# Mutating a nanobody against ClpS

The target is the ATP-dependent Clp protease adapter protein ClpS from the PVC group.

Target sequence: MAVVATEQQIAQDPAQTKLRPAKLWHVILLDDDDHTYDYVIEMLMELFAHSMETAFKMAQEVDNDGRVIVDTTTLERAELKRDQIHAYGRDWRLERSKGSMSARIEPTP

Starting nanobody, numbered sequentially along the chain: QVQLQESGGGLVQPGGSLRLSCAASGFTLDSYFMSWVRQAPGEGREWVSSIVPGGGITYYADSVKGRFTIARDNVKNTLYLLMDSLKSDDTAVYYCARLVDMKEGFSWGQGTQVTVSS

Predicted starting complex, target first:
């Protein structure tokens, strides 16, 4: 964890005398009718290493609320995870499923 | 026609045990990700336990880990939840489910009531 209001972690550049907290981004999964709970749970466990319990709760949240934050991380990692969601593929359990679920990234407040 | 019928619930004292059963017809249990889910009055649904196709891996919610066991009998095409060391917080209607469509939620049964009270 970076740091540091109180900790001695000294980095790097002469232009900065203390570390700034990393700007973090939410990865947000968006609901649709073309994917099952099984699909969402399997994807979240595989892409984000979430436990079965966490993945189930996130699947319930996206189902109930239309969206769920599935990770909060650096911009570059958030972009990678969004792209991995977009590449995960259709839900083979549903004939109507034609492709991946949708995700967005948003900066933390 | 896919059907799931839960049974084995009842009234039990804290520390007691129950075995829930879920008889399946119209499909082979072993081929699907099967789950137990519970719902207390006025509460949302809570995931309890799952077993993968083929039965090699089981998962449990933290609230039941070490006390509950999910099992499958492929000859009888029946799913079980063996519940030990029951607590009042385990009071709920218990459903078995194939979780293949988020929009449909629970299984095709009415569930089975488990009540843990002194």
């Amino acid at each position: 964890m970076a740091v540091v209001a109180t900790e001695q972690q000294i980095a790097q550049d002469p232009a900065q005398t203390k570390l700034r907290p990393a700007k973090l981004w939410h990865v947000i999964l968006l609901d649709d009718d073309d994917h099952t709970y099984d699909y969402v749970i399997e994807m979240l466990m595989e892409l984000f290493a979430h436990s079965m319990e966490t993945a189930f709760k996130m699947a319930q949240e996206v189902d109930n609320d239309g969206r769920v934050i599935v990770d909060t991380t650096t911009l570059e990692r958030a972009e990678l995870k969004r792209d991995q969601i977009h590449a995960y593929g259709r839900d083979w359990r549903l004939e109507r499923s034609k492709g991946s679920m949708s995700a967005r990234i948003e900066p933390t407040p | 026609q896919v059907q799931l019928q839960e049974s084995g619930g009842g009234l039990v004292q804290p520390g007691g045990s129950l075995r829930l059963s879920c008889a399946a017809s119209g499909f082979t249990l072993d081929s699907y990700f099967m789950s137990w889910v519970r719902q207390a009055p006025g509460e949302g649904r809570e995931w309890v336990s799952s077993i993968v196709p083929g039965g090699g891996i089981t998962y449990y919610a933290d609230s039941v880990k070490g006390r509950f066991t999910i099992a499958r009998d492929n000859v009888k095409n029946t799913l079980y939840l063996l519940m030990d060391s029951l607590k009042s917080d385990d009071t709920a209607v218990y459903y078995c489910a194939r979780l293949v469509d988020m929009k449909e939620g629970f299984s095709w049964g009415q569930g089975t009531q488990v009540t843990v009270s002194s």

All structures and binding outcomes here are computed rather than measured.

## M102N

The binder's M102, in CDR3, rests against target Y37. Does M102N make the nanobody a weaker binder?

Yes, it is predicted to be far weaker, with no reliable pose. Asparagine may be too short and polar to cover the tyrosine ring. The starting design remains the incumbent, the best so far and the base for the next mutation.

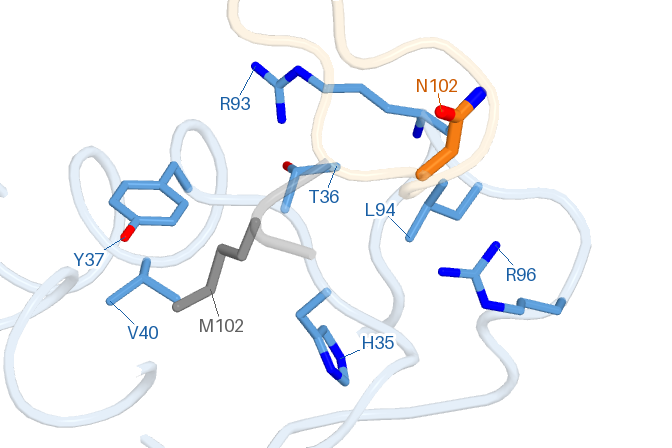
M102N laid onto the earlier pose, with the old side chain gray, the new one orange, and target residues including T36, Y37 and V40 blue. Here and below, any dashes link polar atoms that lie close in one sampled model; the text counts only contacts that most of the models share.

## D101I

D101, also in CDR3, has no steady contact with ClpS. Does D101I sacrifice binding strength?

Yes, predicted strength drops. Isoleucine lies against target H35, T36 and Y37, but binder V100 loses its backbone hydrogen bond to target D38. The new packing may pull the loop out of position.

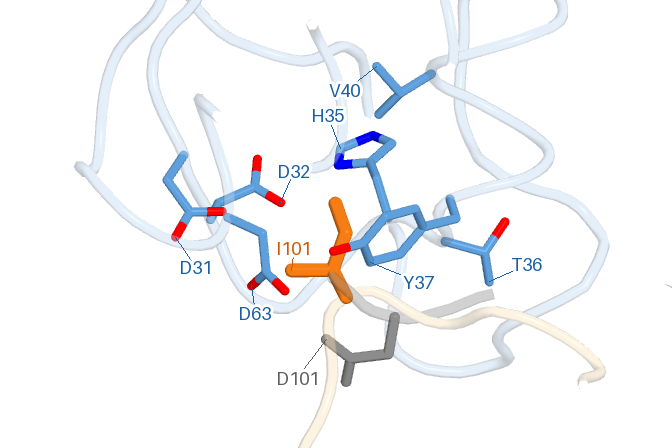
D101I near target H35, T36 and Y37, with the old binder laid onto the new pose.

## L99D and D101T

In CDR3, L99 touches target F56, while D101 has no regular partner. Do L99D and D101T leave binding increased, decreased or unchanged?

Greatly decreased, in the prediction, and the binder's placement is uncertain. Putting a charge against phenylalanine is probably costly, though the two mutations cannot be separated.

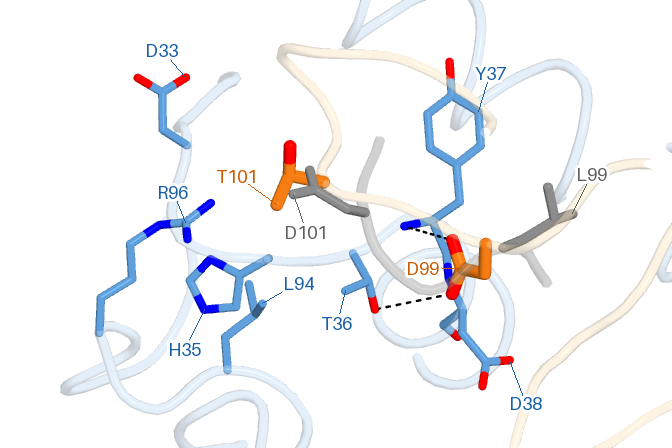
L99D and D101T, with target T36, Y37 and D38.

## D101R and M102L

Of these two CDR3 residues, only M102 holds a contact, with target Y37. Is binding diminished in the design with D101R and M102L?

Yes, computed binding is diminished. No dependable pose emerges to show whether the charge reversal or the branched leucine is responsible.

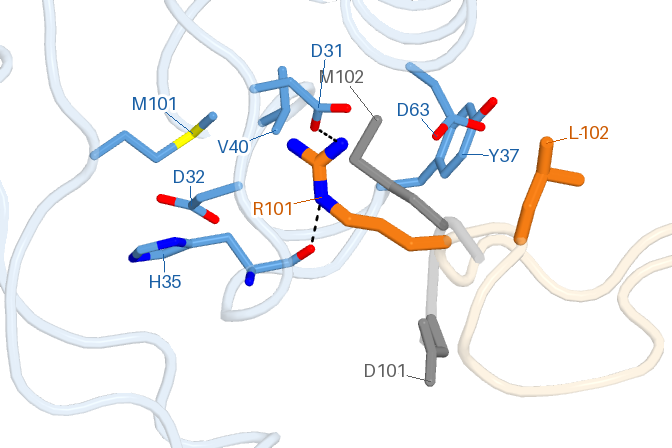
D101R and M102L, with target D31, Y37 and D63.

## L99D and V100F

The binder's L99 meets target F56. Its neighbor V100 touches target T36 and R93 and forms the backbone hydrogen bond to D38. Are L99D and V100F bad news for binding?

Yes, the prediction is very bad news, with no settled pose. Aspartate removes a hydrophobic surface and phenylalanine may crowd the valine's site, so either could contribute.

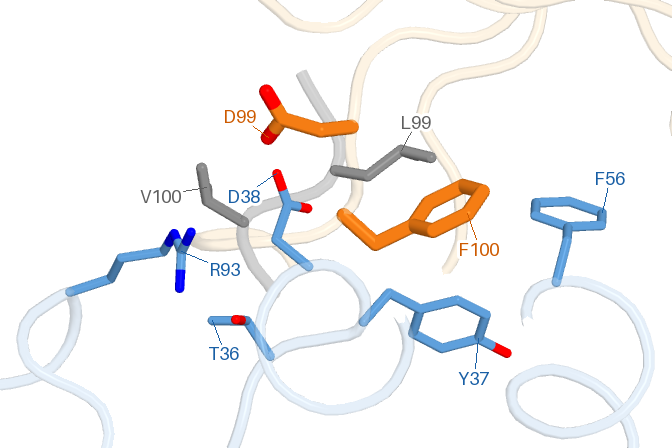
L99D and V100F, with target T36, D38, F56 and R93.

## M102R

This mutation puts a positive charge where the binder's methionine meets target Y37. Does M102R make for a weaker binder?

Yes, weaker in the model. Arginine touches target Y37 and D63, forms a salt bridge with D31 and hydrogen-bonds to the backbone of D32. Binder L99 gains a backbone-to-backbone hydrogen bond with target Y37, but binder V100 loses its bond to target D38. That loss, plus the cost of partly burying a charge, may outweigh the gains.

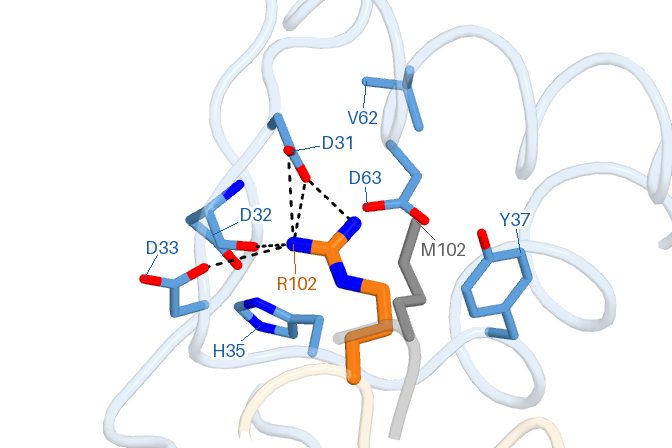
M102R, with target D31, D32, Y37 and D63.

## F33K and M102F

F33, in CDR1, leans on target D38, and binder M102 on target Y37. Do F33K and M102F sacrifice binding strength?

Yes, a great deal of predicted strength is lost. Lysine near an acid and phenylalanine near a tyrosine are plausible pairings, but there is no trustworthy pose to support either or to assign blame.

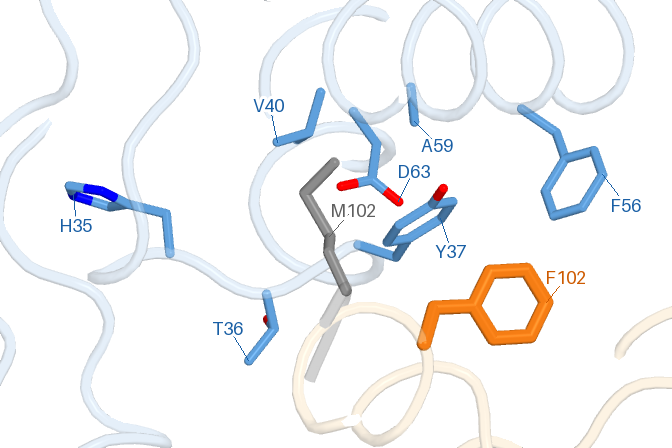
M102F, with target Y37, V40 and F56.

## Y59T and D101Q

Y59, in CDR2, covers target M45 and M52, while binder D101 has no lasting contact. Do Y59T and D101Q increase binding, decrease it or leave it unchanged?

They sharply decrease modelled binding and leave the pose unresolved. Threonine is probably too small to span the methionines, although D101Q may share the cost.

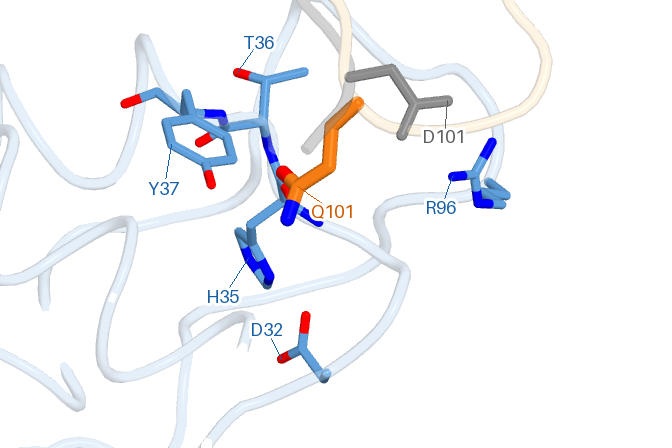
D101Q laid onto the earlier pose, near target H35, T36 and R96.

## K103G

K103, in CDR3, only grazes target D31 and D33. Is binding diminished in the K103G design?

No, predicted binding is greatly enhanced, and this design becomes the incumbent. Glycine merely brushes target Y37 and D63, so its own contacts do not explain the gain. Losing the long side chain and freeing the backbone may let neighboring residues sit more snugly.

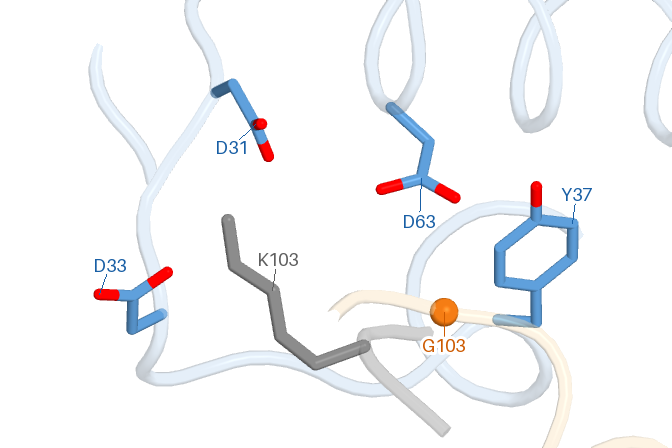
K103G, with target D31, D33, Y37 and D63.

## F106I

F106, late in CDR3, makes no sustained contact with the target. Is adding F106I to the incumbent bad news for binding?

Yes, very bad news, according to the model. Isoleucine finds no steady partner either. Binder F33 regains contact with target D38, but binder L99 loses its packing against target Y37, D38 and I41. The ring at position 106 may brace the loop and so position L99.

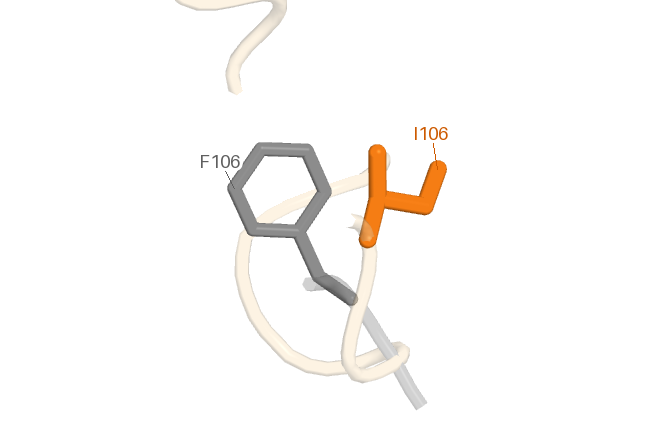
F106I, with no target residue close enough to draw.

## F33L and M102L

In the incumbent, binder F33 lies against target M52, and binder M102 against target Y37 and F56. Do F33L and M102L make the nanobody a weaker binder?

No, it is predicted to be stronger, and both join K103G in the new incumbent. Binder L102 keeps the aromatic contacts, L33 only skims target D38 and M52, and framework E46 now sits near the like-charged target E53. Leucine may fit the aromatic patch well while being less flexible than methionine, but neither mutation can be credited alone.

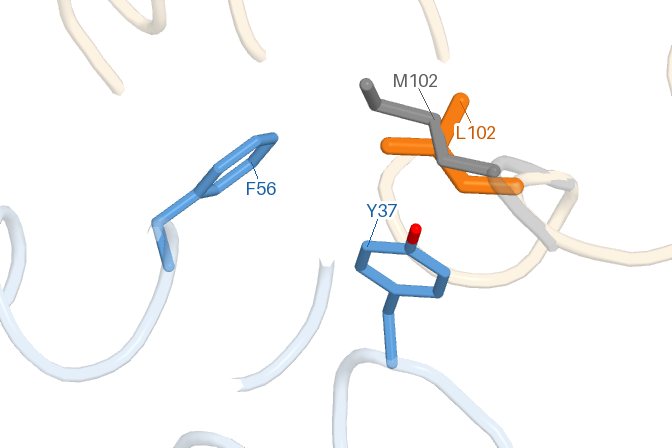
M102L, with target Y37 and F56.

## Y59V and V100P

Binder Y59 covers target M45 and M52, while binder V100 touches target T36 and hydrogen-bonds to D38. Do Y59V and V100P sacrifice binding strength?

Yes, computed strength falls steeply, and no clear pose is found. Valine lacks tyrosine's reach, and proline has no backbone NH to donate a hydrogen bond. Either change could account for the loss.

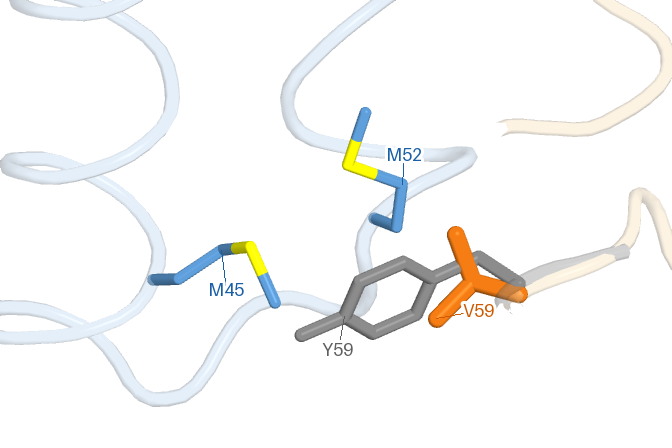
Y59V laid onto the earlier pose, with target M45 and M52.

## D101E

The binder's D101 still lacks a steady partner, and D101E lengthens it by one carbon while keeping its charge. Is binding increased, decreased or unchanged?

Predicted binding is greatly decreased. Glutamate reaches target L94 and forms a salt bridge with R96. Binder V100 and L102 gain backbone hydrogen bonds with target Y37 and H35, respectively, and binder L33 settles against target M52.

However, framework R45 loses its backbone hydrogen bond to target Q60, and binder L99 leaves target D38. The new contacts may draw the nanobody into a poorer overall fit.

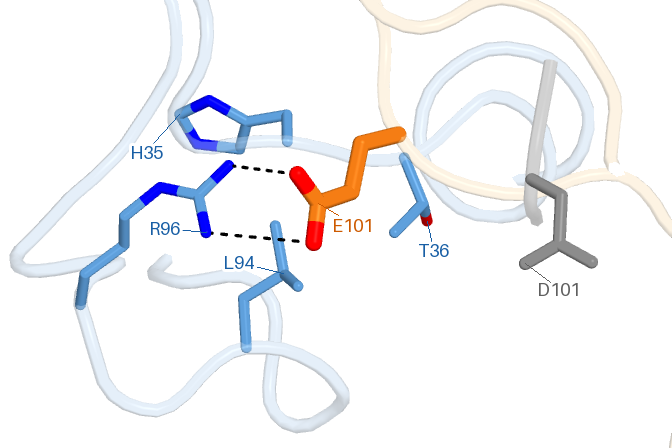
D101E near target L94 and R96, with the old binder laid onto the new pose.

## V100L and F106I

In CDR3, V100 engages target T36 and D38, while F106 has no stable contact. Is binding diminished with V100L and F106I?

Yes, modelled binding is much diminished, and the pose shifts. Binder I106 now meets target Y37, F56 and Q60. Binder L100 and L102 bond to the target backbone at Y37 and H35, and binder D101 reaches target L94 and R96.

Meanwhile, framework R45 and D62 lose their hydrogen bonds to target Q60 and E53, probably a poor trade. F106I is already costly alone, so the part played by V100L is unclear.

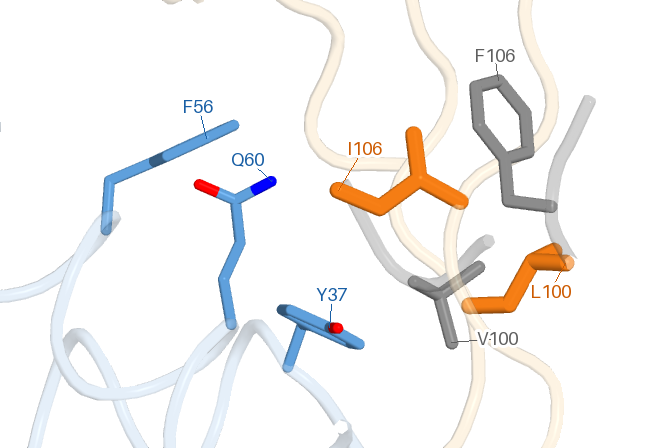
V100L and F106I near target Y37, F56 and Q60, with the old binder laid onto the new pose.

## P53R

P53, in CDR2, has no consistent contact with ClpS. Is P53R bad news for binding?

Yes, expected binding is far poorer, and the nanobody cannot be placed with confidence. Contacts offer no explanation, but proline's rigidity may help shape CDR2.

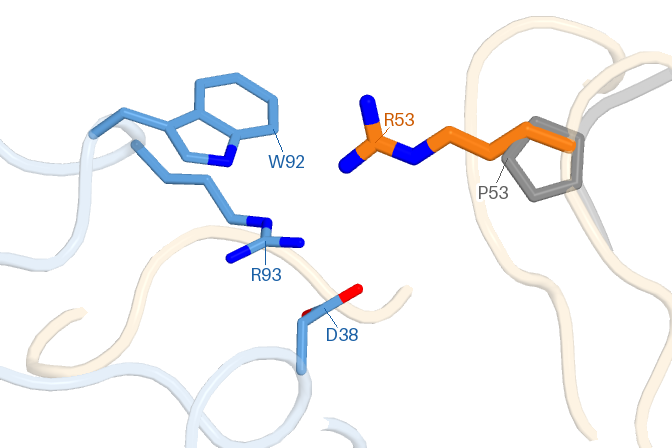
P53R laid onto the earlier pose, with target D38, W92 and R93.

## G55S

G55, also in CDR2, has no regular target partner. Does G55S make the nanobody a weaker binder?

Yes, weaker by prediction, so the incumbent stands. Serine makes no steady contact. Binder E104 gains a salt bridge to target R96, and binder E46 and E104 no longer sit near the like charges of target E53 and D33. These seemingly helpful changes do not explain the loss; the loop may need a bend that glycine adopts more easily.

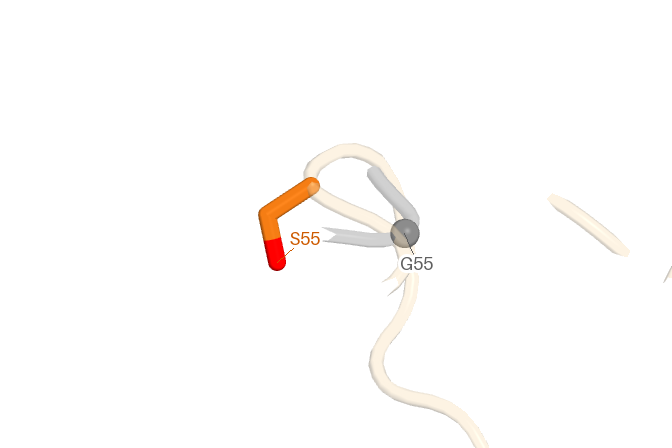
G55S, with no target residue near enough to show.

## What ClpS wants from a binder

The best design carries F33L, M102L and K103G. It has a confidently modelled interface and is predicted to bind far better than the starting nanobody.

Final sequence: QVQLQESGGGLVQPGGSLRLSCAASGFTLDSYLMSWVRQAPGEGREWVSSIVPGGGITYYADSVKGRFTIARDNVKNTLYLLMDSLKSDDTAVYYCARLVDLGEGFSWGQGTQVTVSS

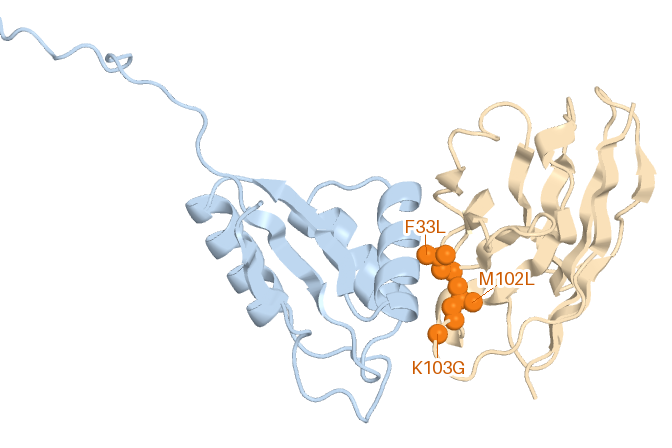
The final complex, with the target pale blue, the binder pale orange and the side chains that differ from the start as orange spheres.

The predictions favor hydrophobic coverage of the target's helices. Binder L99 lies against target Y37, D38, I41 and F56, and binder L102 against target Y37 and F56. Large aromatics extend the patch, with binder W47 on target M52, E53 and F56, and binder Y59 on target M45 and M52. Backbone hydrogen bonds link binder R45, D62 and V100 to target Q60, E53 and D38, respectively, and appear worth preserving.

At binder positions with little direct contact, the predictions favor glycine at 103, leucine at 33 when paired with L102, and keeping P53, G55, D101 and F106, probably for loop shape. They disfavor designs with polar or charged side chains at 99 or 102, or smaller ones at 59, though the evidence at 99 and 59 comes only from paired mutations. They also disfavor new salt bridges or packing gained at the expense of the existing hydrogen bonds.